How does a nanobody hold on to a surface where oily and charged groups lie side by side? The site on this target, an ABM domain-containing protein from Colletotrichum, spans helices, loops and a strand. It mixes leucine, methionine and phenylalanine, which favor burial, with charges and backbone groups that need water or a polar partner.

Target sequence: MATVFQVTVHVHPRDVSRFLEASEPTIEKMKRESELMYFEMYQMHDSPGTIIWIEKWSEPVDWILKHQMTKDYYNDYFDATEPFYIKPRELKILSPLGPRYAYQKS

Starting nanobody: EVQLVESGGGLVQAGGSLRLSCAASGSTSSIIYVGWYRQAPGKQRVVVASIFLEVFRRYSNSVKGRFTISRDNAKNTVYLQMNSLKPEDTAVYYCWLQDEDTNYYWGQGTQVTVSS

The two are predicted to dock like this:
């Protein structure tokens, strides 16, 4: 069962580039995990300091909490990025509805 | 619907210690984040410490090594142990919680005053 995390962070607009740079080492480590199926980061159109990303994992949420979220490199991520936050990060846990409701052009 | 009640604030001399408690009551969904923010007079509310998914304990640089966040799941209570307090730690401390349904809850705050 696949799981989608939608994460929202809020940084000062002047800090966006530094926040993204601070995020890169952890993003590269996540991309090496065989269970990560999709990752993309977005900037909110009318709020430049609001960054949203999607992580799609091939495993159920309980697996992610026990096996993925226990990896030490998340501490490096939080050390590097939390100084930029101007309010709490937000996490939404979503379920894919199946291939009838998904499309990606190759 | 979650209600957060902070306690344990007060007046303390510099170098002293306080332990803040935040009791959560009401219907409980799985908790994603719990944490503490503080707001000094005339300043914005800023993060002090947090626990993400019971795995990651995080601290602001100004409190690392002095403050410890912990959670007692049986009592549905989160704590902030504040040691080696400084006058610049004077603020209203707010408990904060996010559940899996993306609901955010704030306590009413508890005053901490550190005298020199």
């Amino acid at each position: 069962m696949a799981t989608v995390f939608q994460v929202t962070v809020h940084v000062h607009p002047r800090d966006v580039s530094r926040f993204l740079e601070a995020s890169e080492p952890t993003i590269e480590k996540m991309k090496r995990e065989s269970e990560l199926m999709y990752f993309e980061m977005y900037q909110m159109h009318d709020s430049p300091g609001t960054i949203i990303w999607i992580e799609k994992w091939s495993e159920p949420v309980d697996w992610i909490l026990k096996h993925q979220m226990t990896k030490d490199y998340y501490n490096d991520y939080f050390d590097a990025t939390e100084p930029f936050y101007i309010k709490p990060r937000e996490l939404k846990i979503l379920s894919p509805l199946g291939p009838r409701y998904a499309y990606q052009k190759s | 619907e979650v209600q957060l009640v902070e306690s344990g604030g007060g007046l303390v001399q510099a170098g002293g210690s306080l332990r803040l408690s935040c009791a959560a009551s009401g219907s409980t969904s799985s908790i994603i984040y719990v944490g503490w923010y503080r707001q000094a007079p005339g300043k914005q509310r800023v993060v002090v410490a947090s626990i993400f998914l019971e795995v990651f304990r995080r601290y602001s640089n100004s409190v690392k090594g002095r403050f410890t966040i912990s959670r007692d799941n049986a009592k549905n209570t989160v704590y902030l142990q504040m040691n080696s307090l400084k006058p610049e730690d004077t603020a209203v401390y707010y408990c904060w919680l996010q559940d899996e349904d993306t609901n955010y809850y704030w306590g009413q705050g508890t005053q901490v005053t550190v005298s020199s």

All structures and binding effects here are model predictions, so experiments might show something different. Residues are numbered sequentially along each chain, without an antibody numbering scheme. Each variant mutates the nanobody and is compared with the parent, the best design so far.

What happens when F52→W, V55→P, F56→N and Y104→K arrive together? In CDR2, F52 rests against target M69 and L91, V55 grazes L65 and T70, and F56 lies on Y74 and F78. In CDR3, Y104 leans on target E90.

Result: The variant is predicted to bind worse and is dropped. It has no reliable placement on the target, and the blame cannot be divided among the mutations.

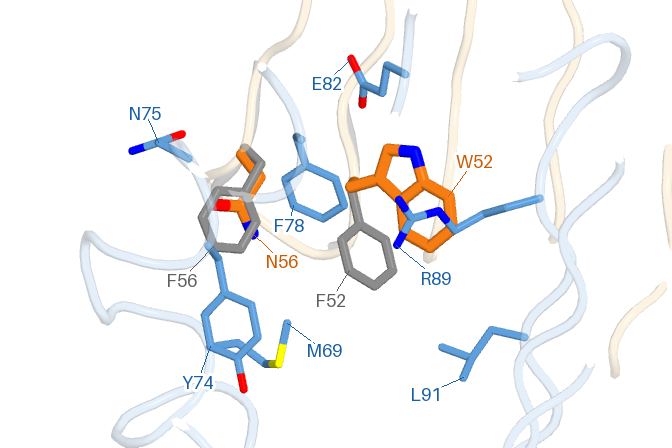
F56→N and F52→W laid onto the parent's pose near target M69, F78 and L91, with old side chains gray, new ones orange and target residues blue. In every panel, a dashed line is a polar contact in that particular model; the description keeps to bonds found in a majority of the models.

What does F52→L do alone? The phenylalanine's ring sits against target M69 and L91.

Result: Computed binding goes up, and this becomes the parent. Leucine keeps both contacts, while its neighbor L53 now reaches target I93. A smaller, more flexible hydrophobic side chain may let CDR2 settle more comfortably.

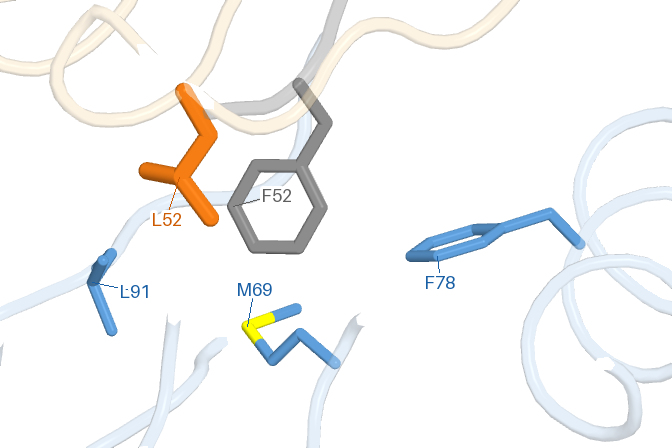
F52→L with target M69, F78 and L91.

How does F56→T compare? In the new parent, F56 touches target M69 and F78.

Result: It ranks about the same, so the parent stays. Threonine gives up those contacts but hydrogen-bonds to the backbone of target L65. The binder's L52 shifts from target M69 to L65, and its N61 meets target D79. The gains and losses appear to cancel.

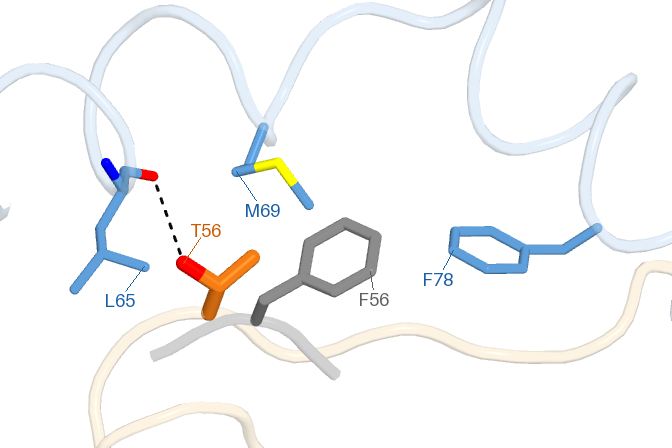
F56→T with target L65, M69 and F78.

What about R58→S? This CDR2 arginine lies along target F78 and forms salt bridges with D79 and E82.

Result: The mutation is predicted to impair binding and is not kept. The resulting pose is uncertain, but serine has neither the reach nor the positive charge to serve this acidic helix, which probably explains the loss.

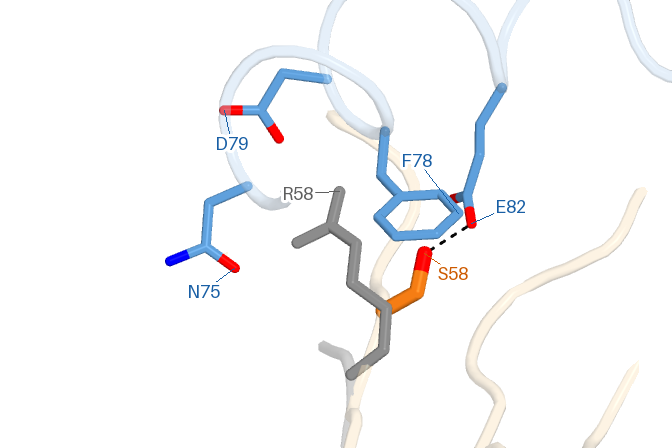
R58→S with target F78, D79 and E82.

How does the interface respond to Q98→K? This CDR3 glutamine hydrogen-bonds to the backbone of target L91, in the strand.

Result: The variant ranks far lower, with no dependable pose, and Q98 stays. A glutamine amide can both donate and accept hydrogen bonds, whereas lysine's charged tip only donates and is costly to bury. That may make it a poor match for the backbone here.

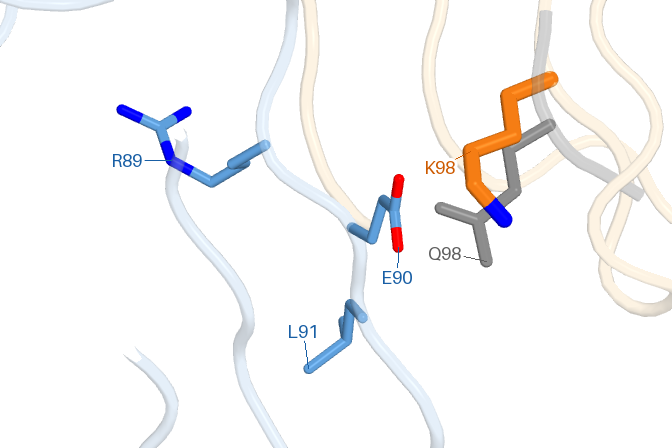
Q98→K with target R89, E90 and L91.

What comes of combining I32→A, L52→R, L53→I and Y104→K? I32, in CDR1, just brushes target L91. L52 contacts target M69 and L91, and L53 contacts L65 and I93. Y104 touches target E90 and hydrogen-bonds to the backbone of R89.

Result: Computed binding goes down sharply, the pose is unresolved, and the set is discarded. Putting arginine's charge among hydrophobic residues is a plausible cause, though this variant cannot isolate it.

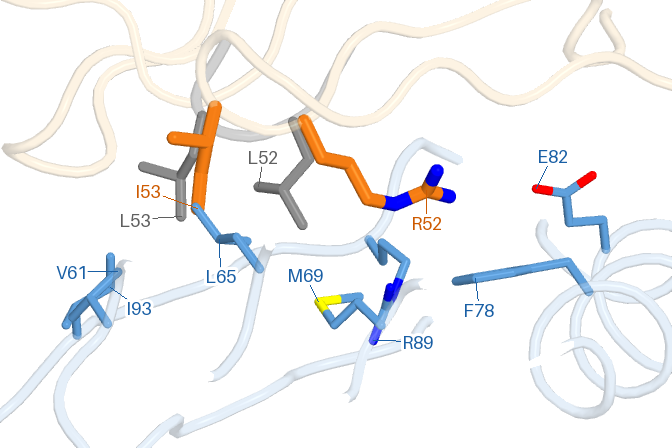
L53→I and L52→R laid onto the parent's pose near target L65, M69 and I93.

And L53→I by itself? The leucine nestles against target L65 and I93.

Result: This one is predicted to bind worse, so leucine remains. No trustworthy pose shows why. Isoleucine is the same size but branches closer to the backbone, which suggests that shape matters here as well as hydrophobicity.

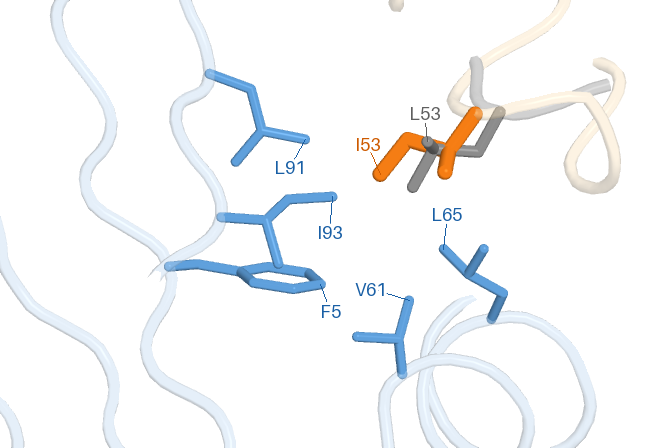
L53→I with target L65, L91 and I93.

What do Y33→W, L52→V, W96→Y and Y104→F do as a group? Y33, in CDR1, lies against target R89, and L52 against M69 and L91. W96, in CDR3, covers target P88, while Y104 meets E90 and the backbone of R89.

Result: The group ranks lower and is set aside. Each swap looks conservative, yet together they leave the nanobody without a well-defined position, and no single culprit can be named.

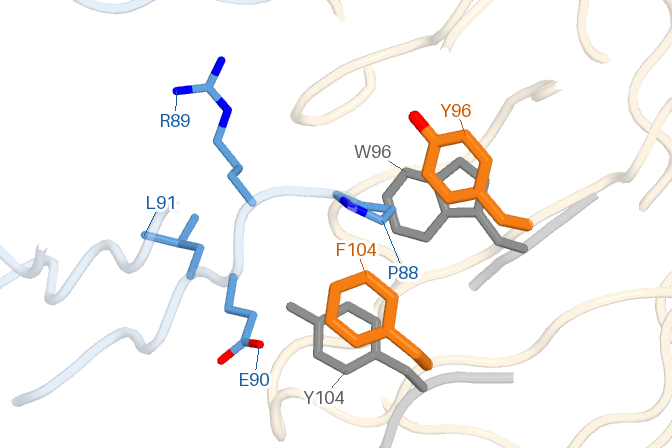
Y104→F and W96→Y with target P88, R89 and E90.

How do Y33→L, L53→R, Q98→L and Y104→F fare together? Y33 contacts target R89, and L53 contacts L65 and I93. Q98 and Y104 hydrogen-bond to the target backbone at L91 and R89, respectively.

Result: The combination is predicted to impair binding severely and goes no further. It strips polar groups from beside the strand and puts a charge by the hydrophobic patch. Either could hurt, but there is no credible pose to consult.

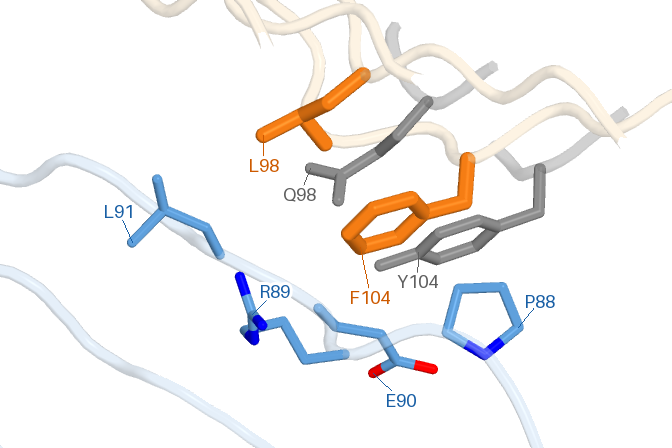
Y104→F and Q98→L with target R89, E90 and L91.

What is the effect of L52→V alone? The parent's leucine reaches target M69 and L91.

Result: Computed binding goes down, and L52 is retained. Valine loses M69 and only skims target L65 and L91. New contacts, from the binder's F56 to target T70 and its N61 to target D79, do not compensate. Valine seems too short and phenylalanine somewhat bulky, with leucine the best fit of the three.

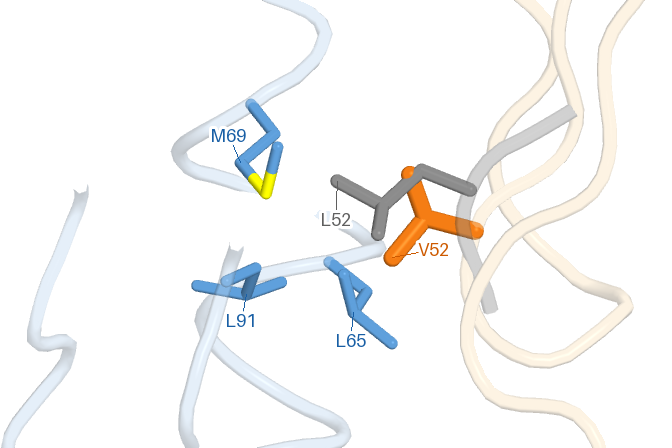
L52→V with target L65, M69 and L91.

Where does Q98→I lead? Again, the glutamine being replaced hydrogen-bonds to the backbone of target L91.

Result: The variant is predicted to bind far worse and is rejected. Its pose is unclear, but an isoleucine side chain cannot hydrogen-bond at all. With both a charged and a hydrophobic replacement ranking lower, the neutral amide looks important.

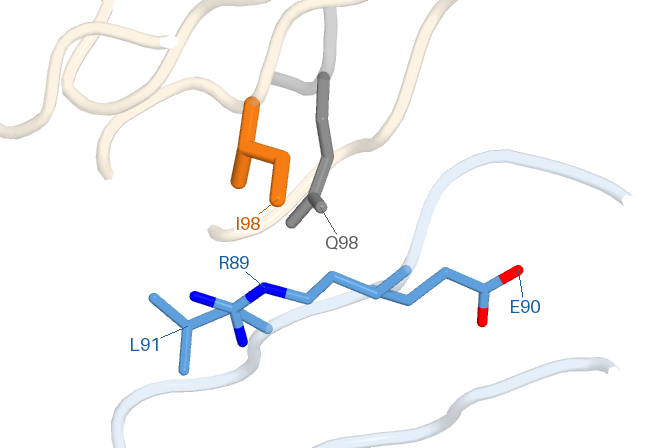
Q98→I with target R89, E90 and L91.

What does F56→W bring? The phenylalanine sits on target M69 and F78.

Result: Predicted binding is essentially unchanged, and F56 stays. Tryptophan preserves both contacts and adds a hydrogen bond to the backbone of target M69, without evident benefit. Since threonine also ties, this position seems tolerant of very different sizes.

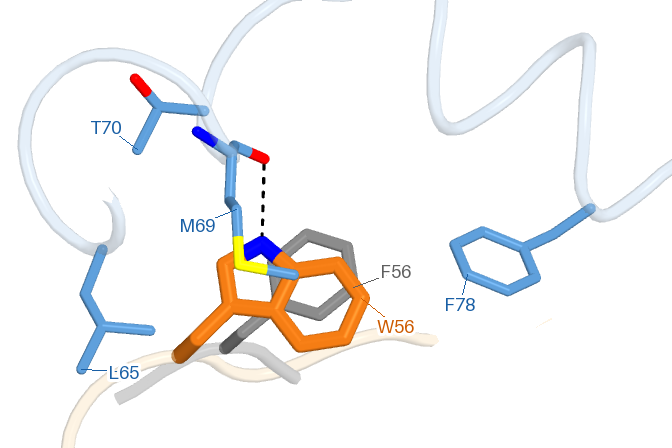
F56→W with target M69, T70 and F78.

What follows from Y33→Q, F56→Y, W96→F and Q98→W? Y33 touches target R89, F56 touches M69 and F78, and W96 touches P88. Q98 makes its hydrogen bond to the target's L91 backbone.

Result: This variant ranks far lower, cannot be placed with confidence, and is dropped. Losing Q98 would fit the single mutations at that position, although the other changes may contribute.

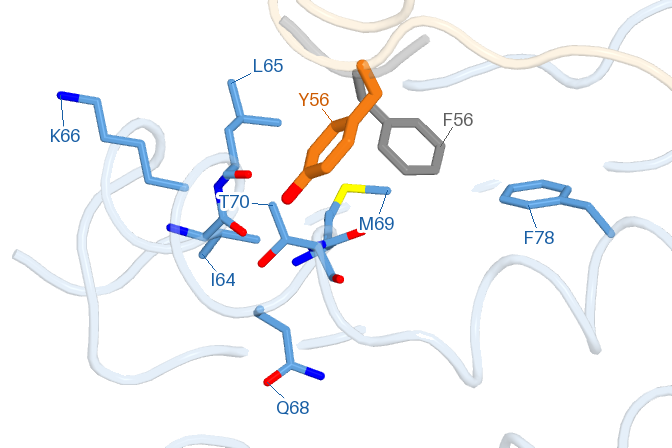
F56→Y laid onto the parent's pose near target L65, M69 and F78.

How does Y104→N play out? The tyrosine leans on target E90 and hydrogen-bonds to the backbone of R89.

Result: The mutation is predicted to improve binding greatly, making this the new parent. Asparagine itself only grazes target P88, and the binder's Y37 loses contact with that proline. But Q98 now touches target E90 and hydrogen-bonds to the R89 backbone, and Y33 also hydrogen-bonds to R89. Removing the ring probably lets Q98 take over its place at the strand.

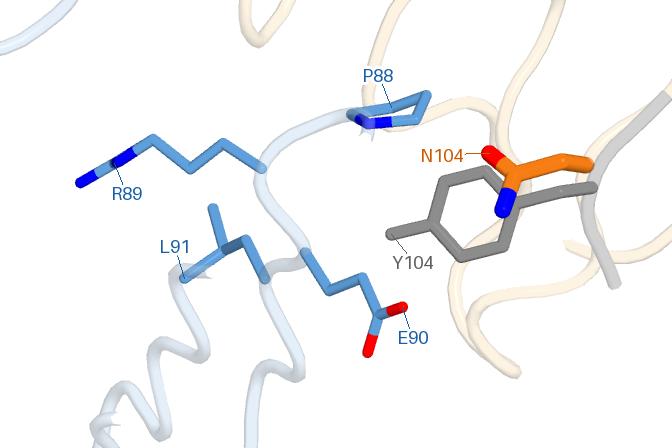
Y104→N with target P88, R89 and E90.

What happens with I31→A, Y33→E, V55→I and T102→N? I31, in CDR1, has no lasting contact with the target. Y33 hydrogen-bonds to target R89, V55 touches L65, and T102, in CDR3, rests on E90 and K92.

Result: The variant is predicted to bind better and takes over as parent. A31 still makes no consistent contact, but E33 forms a salt bridge with target R89, and I55 spreads across D62, L65 and K66. N102 keeps the threonine's contacts and adds hydrogen bonds to target K92 and the L91 backbone.

Elsewhere, Y37 regains target P88 and L52 picks up L65 and L91. The binder's L53, F56 and R58 lose contacts with target L91, Y74 and N75, respectively. Charge pairing, fuller packing and extra hydrogen bonds could all help, but none is tested separately.

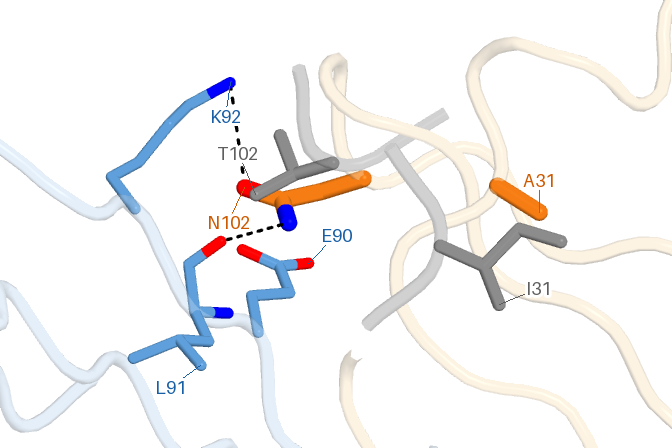
T102→N and I31→A with target E90, L91 and K92.

What do L53→Y, I55→S, R58→K and E100→R do together? L53 contacts target L65 and I93, and I55 contacts D62, L65 and K66. R58 lies on target F78 and pairs with E82, close to the like-charged R89. In CDR3, the backbone of E100 hydrogen-bonds to target K92.

Result: Computed binding goes down steeply, and the parent stands. Y53 keeps only target I93, S55 scarcely reaches L65, and R100 merely brushes K92. K58 loses target F78 and E82 but remains near R89. Q98 also loses its bond to the target's L91 backbone, though the binder's V47 gains a contact with target E82. The damage is probably shared among several of these losses.

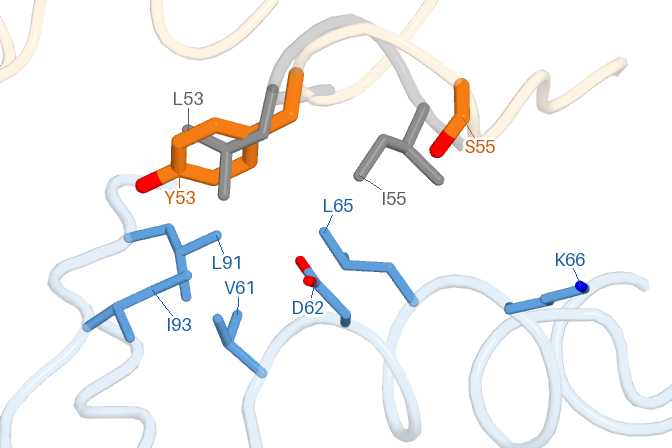
L53→Y and I55→S with target D62, L65, K66 and I93.

The best design overall carries F52→L, Y104→N, I31→A, Y33→E, V55→I and T102→N. It ranks far higher than the starting nanobody, and its interface is predicted with confidence.

Final nanobody: EVQLVESGGGLVQAGGSLRLSCAASGSTSSAIEVGWYRQAPGKQRVVVASILLEIFRRYSNSVKGRFTISRDNAKNTVYLQMNSLKPEDTAVYYCWLQDEDNNNYWGQGTQVTVSS

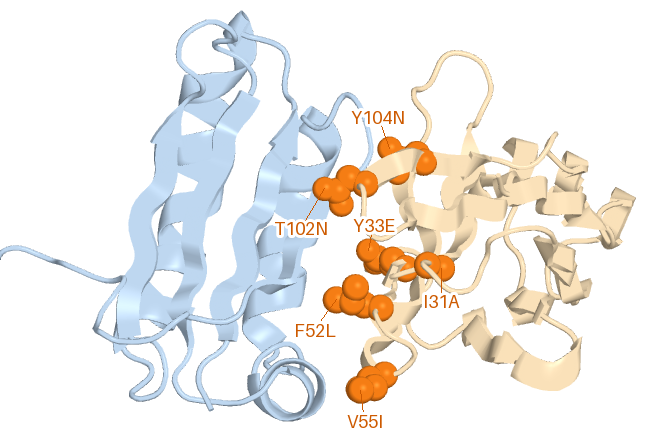
The final complex, with the target pale blue, the binder pale orange and side chains that differ from the start as orange spheres.

So what does this target want? Against its hydrophobic L65, M69, L91 and I93, the predictions favor leucines at binder positions 52 and 53, over valine and isoleucine respectively. Position 56 is more forgiving, accepting threonine, phenylalanine or tryptophan. The binder's Y37, W96 and W106 surround target P88, though none is tested alone.

Along target R89 to K92, the predictions favor neutral amides: glutamine at binder position 98 to hydrogen-bond with the backbone, and a compact asparagine at 104, apparently to leave it room. They also favor R58 for reaching target F78 and E82. The binder's E33 opposite target R89, I55 on the helix and N102 at the strand are supported only as a group.

The changes to avoid are lysine or a hydrophobic side chain at binder position 98, a short side chain at 58, a return to tyrosine at 104 and, more tentatively, charges in the hydrophobic patch.